Editing a minibinder against AMP-binding protein

The target is AMP-binding protein from Paraburkholderia sediminicola.

Target sequence: RVALPFEPVTVSIEAQARVRPDAIAVCCEGESLTYAQLDAWSNRIAHRLVALGVQRDERVGVSLERSCALAAALLGVLKAGGAYVPLDPSYPAGRLSAMIADAGVQRVVLQEPDPVFDGCEPV

Starting binder: SSYLMDKLKELVIEAGISEEELEKRIEKLKKLAEKDPEKAQKEVEKIVESSDLSEAGKILLNLFLYPVVNYYAEKAKKN

All structures and binding effects described here are computed predictions, not experimental measurements.

1. Would changing the binder's Asn62 to Gln and Asn70 to His help or hurt predicted binding? It would help, and this design becomes the baseline. On helix 4, Gln62 keeps the hydrogen bond to the backbone of target Cys27. His70 trades a hydrogen bond with target Tyr35 for one with the backbone of target Ile24, and rests against target Arg20, Ala23 and Tyr35. The ring's added packing may explain the gain, though the pose shifts and neither edit is tested alone.

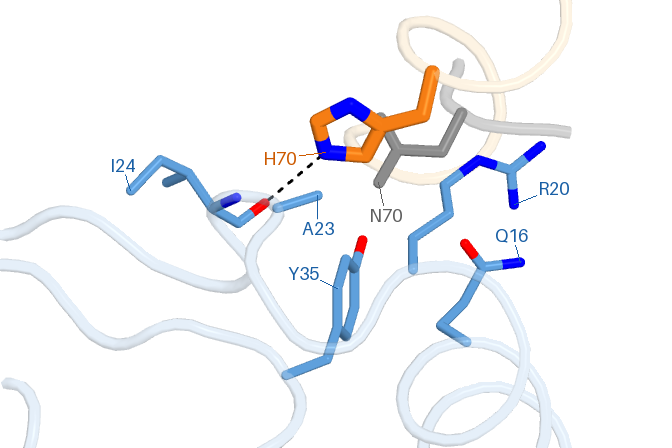
Asn70 to His near target Arg20, Ala23, Ile24 and Tyr35, with the old side chain gray, the new one orange and target residues blue. Throughout, dashed lines are the polar contacts of just the one model drawn; the text counts only contacts that most of the models share.

2. Are Met5 to Tyr, Leu8 to Tyr and Gln62 to Leu predicted to be deleterious to binding? Yes, they are. The helix 1 tyrosines extend contact from target Phe6 through Val9, but Leu62, lying against target Val26, cannot hydrogen-bond to target Cys27. That loss may outweigh the new packing.

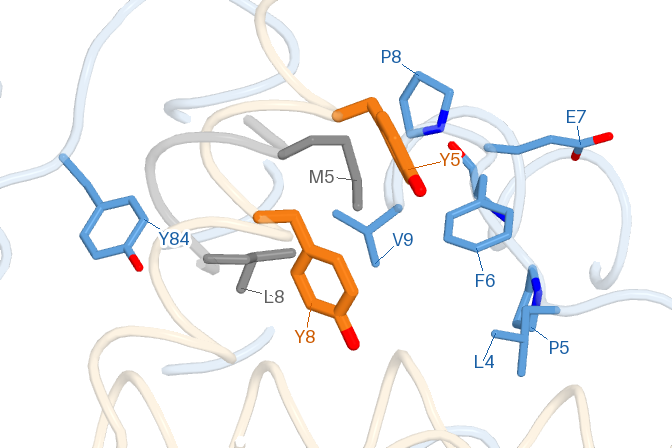
Met5 to Tyr and Leu8 to Tyr, with target Phe6, Glu7, Pro8 and Val9.

3. Is a variant with Gln62 to Lys and Leu63 to Ile expected to keep, gain or lose binding? It is likely to lose a great deal. Lys62 gives up the bond to target Cys27, and Ile63 exchanges target Val9 and Leu75 for Leu38. The binder moves and its Glu49 loses a salt bridge to target Arg66, suggesting wider disruption.

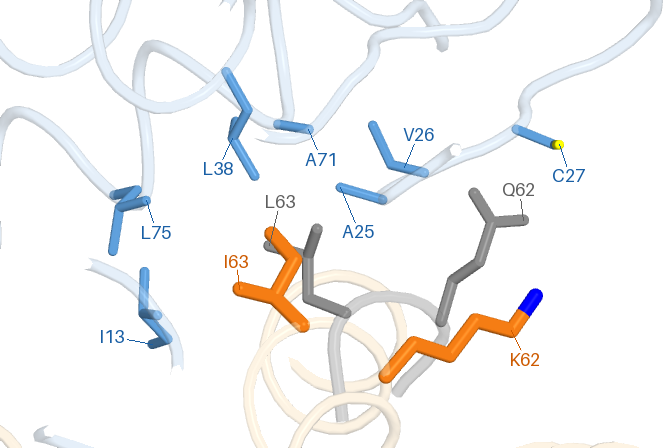
Gln62 to Lys and Leu63 to Ile, with target Ile13, Cys27, Leu38 and Leu75.

4. Do Lys9 to Arg and Lys58 to Glu reduce modelled binding? Yes, they reduce it. Arg9 finds no lasting partner. On helix 4, Glu58 turns a like-charge encounter with target Arg66 into a salt bridge, but the pose shifts and binder Glu49 loses its own bridge there, perhaps cancelling the benefit.

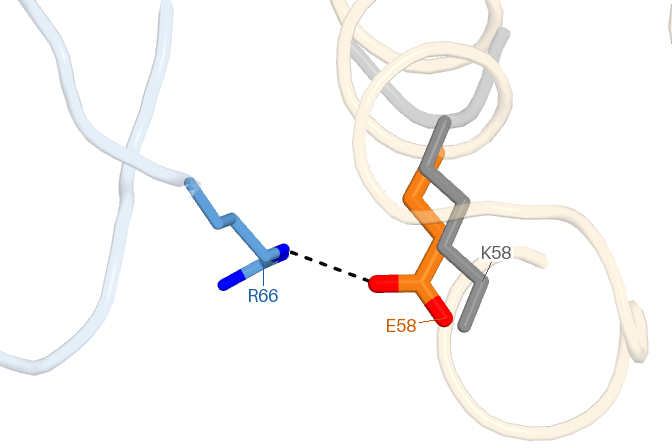
Lys58 to Glu, with target Arg66.

5. Do Ser1 to Tyr, Glu19 to Asn and Phe64 to Gln raise predicted binding? They don't; they lower it. Tyr1 loses a faint contact with target Pro8, Gln64 gains one with target Val9, and position 19 stays off the interface. These contacts do not explain the decline.

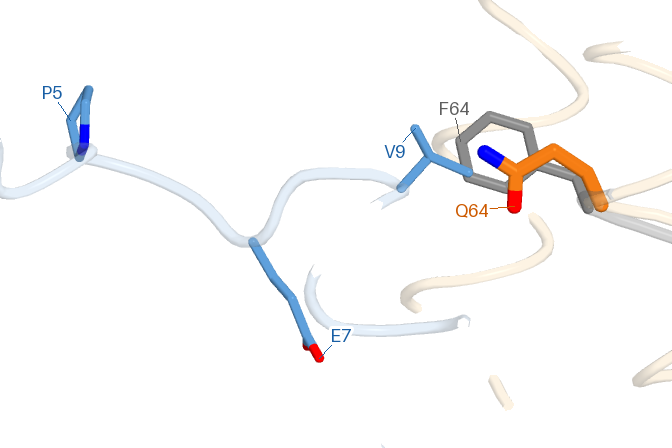
Phe64 to Gln, with target Pro5, Glu7 and Val9.

6. Would Arg25 to Ile and Gln62 to Tyr help or hurt the modelled interaction? They would hurt. Position 25, on helix 2, has no stable contact either way. In a shifted pose, Tyr62 leans on target Val26 without bonding to target Cys27, again suggesting that packing is a poor substitute for that hydrogen bond.

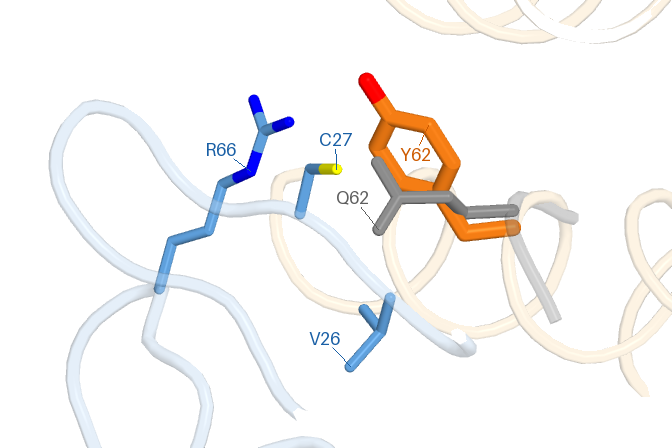
Gln62 to Tyr, with target Val26, Cys27 and Arg66.

7. Are Gln41 to Met and Tyr66 to Phe deleterious to predicted binding? No, they are advantageous, and both join the baseline. Tyr66 lies on target Ala25 and Val26, whereas Phe66, as the pose adjusts, covers target Ile24 through Cys27. Met41 on helix 3 newly reaches target Ile24. Broader nonpolar cover along this strand is a plausible reason.

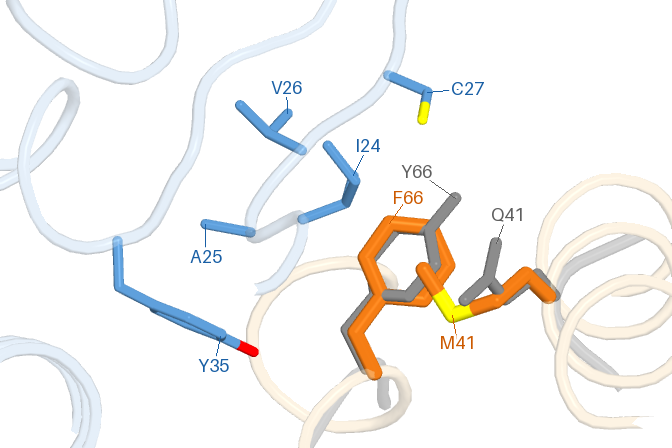
Gln41 to Met and Tyr66 to Phe, with target Ile24, Ala25, Val26 and Cys27.

8. Should we expect Leu11 to Val and Leu60 to Met to keep, gain or lose binding? They are likely to keep it, and the baseline stands. Position 11 stays out of contact. Met60 settles against target Val9, Leu74 and Tyr84, where leucine makes only light contact, yet the extra packing brings no evident benefit.

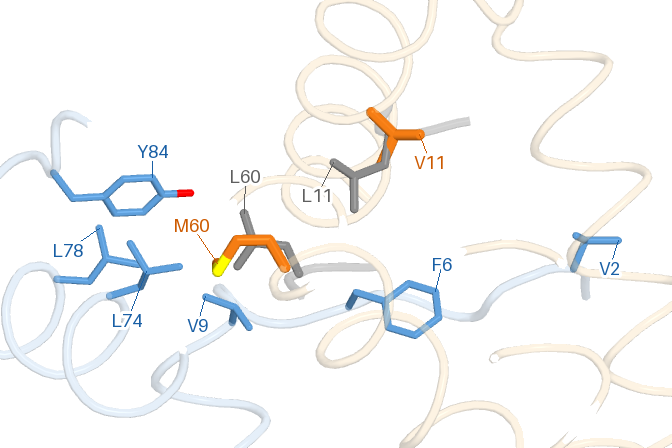
Leu11 to Val and Leu60 to Met, with target Val9, Leu74 and Tyr84.

9. Do Glu14 to His and Glu74 to Leu reduce computed binding? Yes, they do. His14 loses touch with target Arg1, and Leu74, late in helix 4, cannot keep the salt bridge to target Arg20. Removing acids beside these arginines probably costs electrostatic attraction.

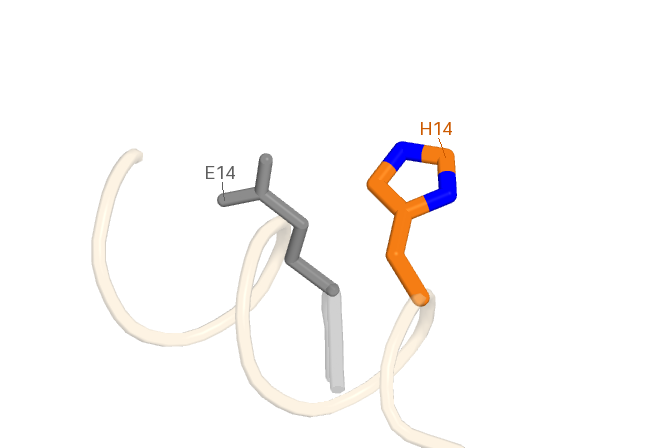
Glu14 to His, with the old binder laid onto the new pose and no target residue near enough to draw.

10. Do Tyr3 to Trp and Phe66 to Gly raise predicted binding? They don't; they lower it sharply. Trp3 loses light contact with target Pro8 and Val11. Gly66 has no side chain to cover target Ile24 through Cys27, and may also loosen helix 4. The binder shifts, and its His70 loses the bond to target Ile24.

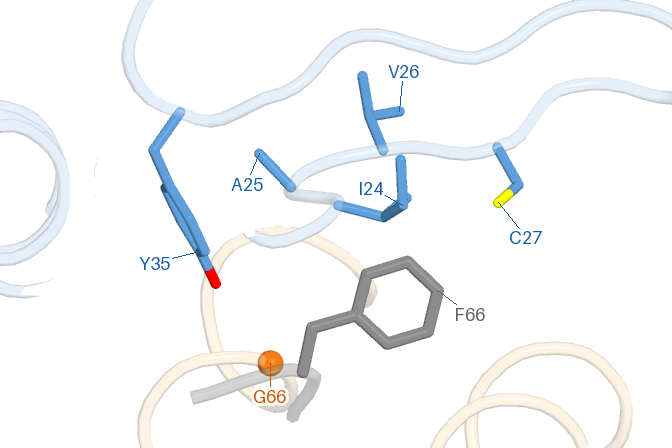
Phe66 to Gly, with target Ile24 through Cys27 and Tyr35.

11. Would Glu45 to Met, Leu60 to Ala and Phe66 to Tyr help or hurt predicted binding? Neither, really, so the baseline stays. Positions 45 and 60 only graze the target before and after. Tyr66 lets go of target Cys27 but still covers target Ile24 through Val26, suggesting that either aromatic ring can serve.

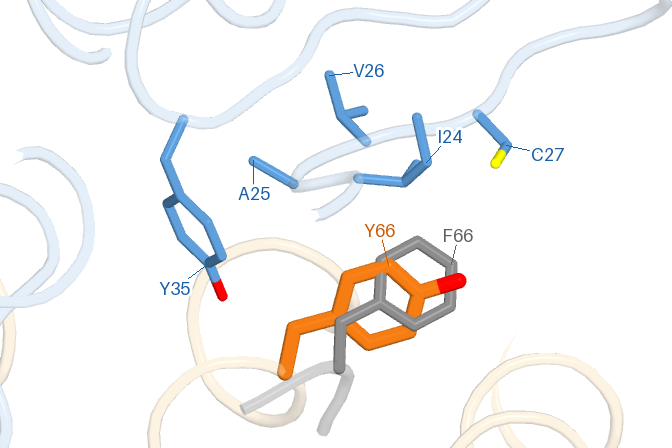
Phe66 to Tyr, with target Ile24 through Cys27 and Tyr35.

12. Are Glu14 to Gln and Lys58 to Glu deleterious to modelled binding? Yes, they are. Gln14 drops the contact with target Arg1. Glu58 again pairs with target Arg66 while binder Glu49 loses its bridge, so the acids may be competing for the same partner.

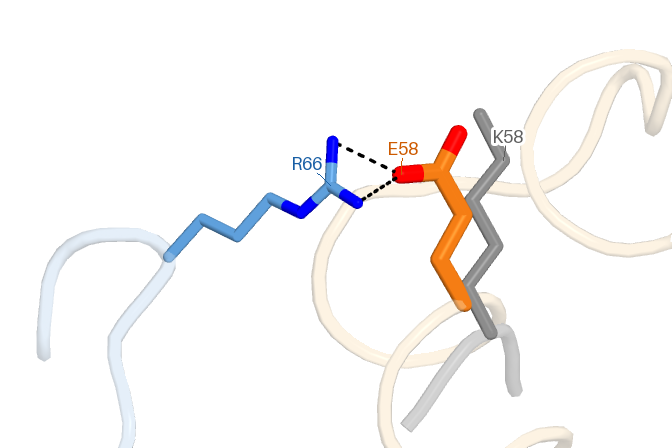
Lys58 to Glu, with target Arg66.

13. Is a variant with Glu45 to Ser and Glu55 to Gln expected to keep, gain or lose binding? It is likely to keep it, leaving the baseline unchanged. Ser45 sheds only a glancing contact with target Cys27. Gln55 lies against target Arg66 as glutamate does, so that charge seems dispensable here.

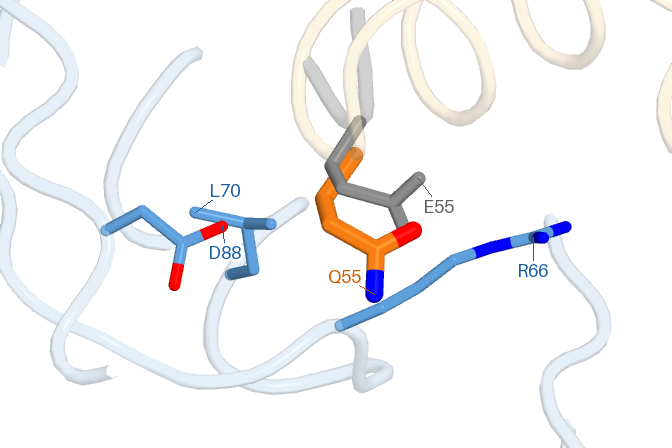
Glu55 to Gln, with target Arg66, Leu70 and Asp88.

14. Do Lys7 to Ile and His70 to Thr reduce predicted binding? Yes, greatly. Position 7 moves its contact from target Pro8 to Val9. Thr70 still meets target Arg20 but loses target Ala23, Tyr35 and the bond to Ile24, probably because it is too short to span the site.

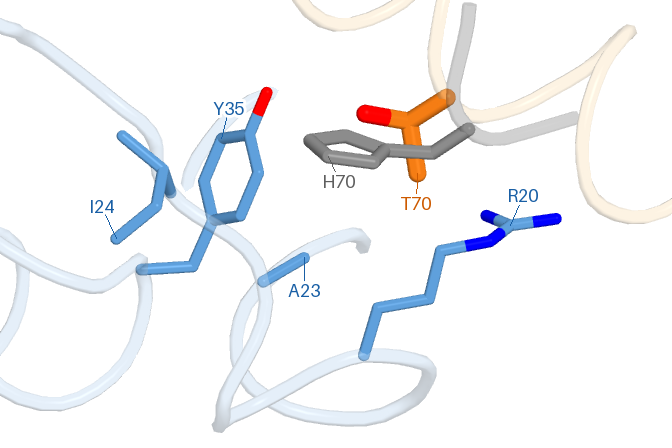
His70 to Thr, with target Arg20, Ala23, Ile24 and Tyr35.

15. Do Phe66 to Ser and Pro67 to Glu raise computed binding? They don't; it falls steeply. Ser66 hydrogen-bonds to the backbone of target Ala25, and Glu67 to target Tyr35, but the ring's packing disappears, as does binder Glu74's bridge to target Arg20. The new polar contacts apparently cannot make up for these losses.

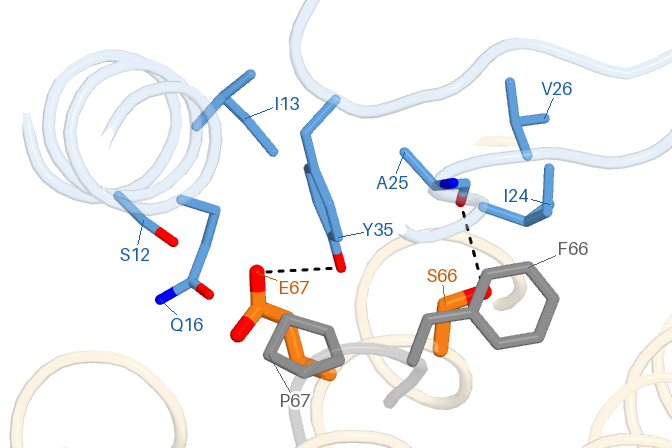
Phe66 to Ser and Pro67 to Glu, with target Gln16, Ala25 and Tyr35.

16. Would Leu11 to Lys and Leu60 to Ala help or hurt the predicted interaction? They would help, and both enter the baseline. Unlike leucine, Lys11 reaches from helix 1 to lie against target Tyr84 and hydrogen-bond to its backbone. Position 60 remains a light contact, while a shift brings binder Leu4 onto target Glu14, Leu75 and Leu78. Lysine's reach may matter, and the smaller alanine may make room, but their shares are not separated.

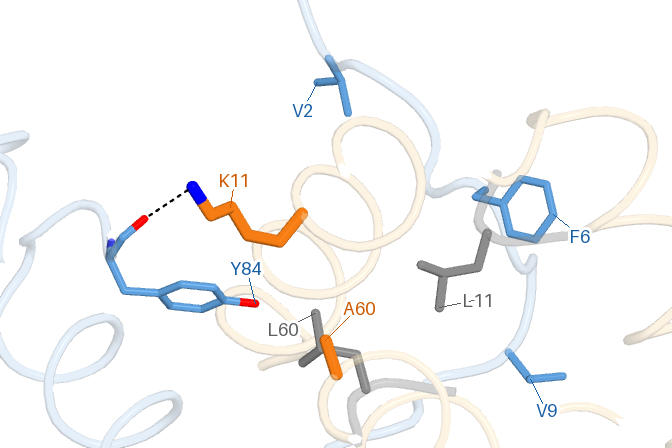
Leu11 to Lys and Leu60 to Ala, with target Val9 and Tyr84.

17. Are Pro37 to Glu, Met41 to Glu and Glu45 to Leu deleterious to predicted binding? No, they are advantageous, and these helix 3 edits are kept. Glu37 forms a salt bridge with target Arg20, where proline has no lasting contact. Glu41 loses a faint touch on target Ile24, and Leu45 sits more loosely against target Cys27. The new bridge is a plausible cause, though it is not tested alone.

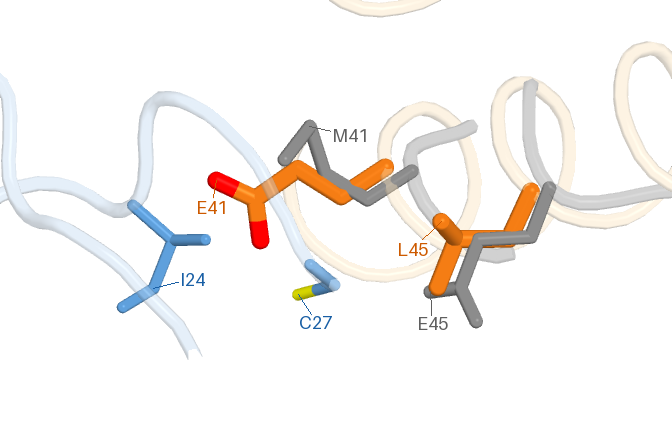
Met41 to Glu and Glu45 to Leu, with target Ile24 and Cys27.

The design from trial 17 is the best overall. It is predicted to bind far better than the starting binder, and its interface is modelled with confidence.

Final binder: SSYLMDKLKEKVIEAGISEEELEKRIEKLKKLAEKDEEKAEKEVLKIVESSDLSEAGKIALQLFLFPVVHYYAEKAKKN

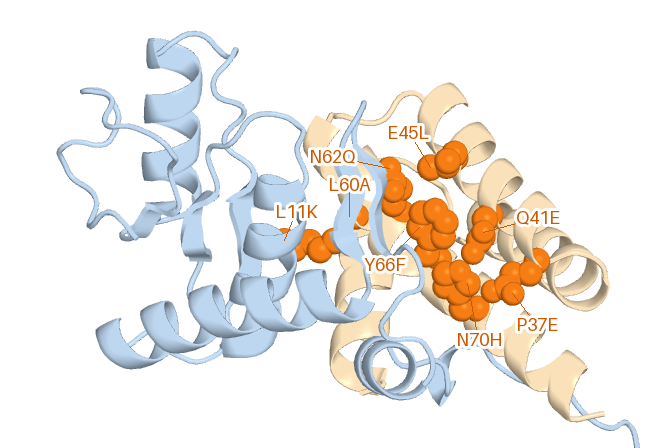
The final complex, with the target pale blue, the binder pale orange and side chains that differ from the start as orange spheres.

What does this target want from a binder? The predictions favor an interface carried by helix 4. An amide at position 62 bonds to the backbone of target Cys27, an aromatic ring at 66 covers target Ala25 and Val26, and histidine at 70 sits against target Tyr35, its hydrogen-bond partner in the final model. Nonpolar Ile59 and Leu63 meet the target's helices around Ala71.

Around that core, the predictions favor acids at 37 and 74 for target Arg20 and at 49 for target Arg66, with binder Leu4 near target Leu78 and binder Lys11 reaching target Tyr84. Positions 45 and 60 appear tolerant. The changes to avoid are Leu, Lys or Tyr at 62, Gly or Ser at 66, Thr at 70, Leu at 74 and Glu at 58, although each is seen only alongside other edits.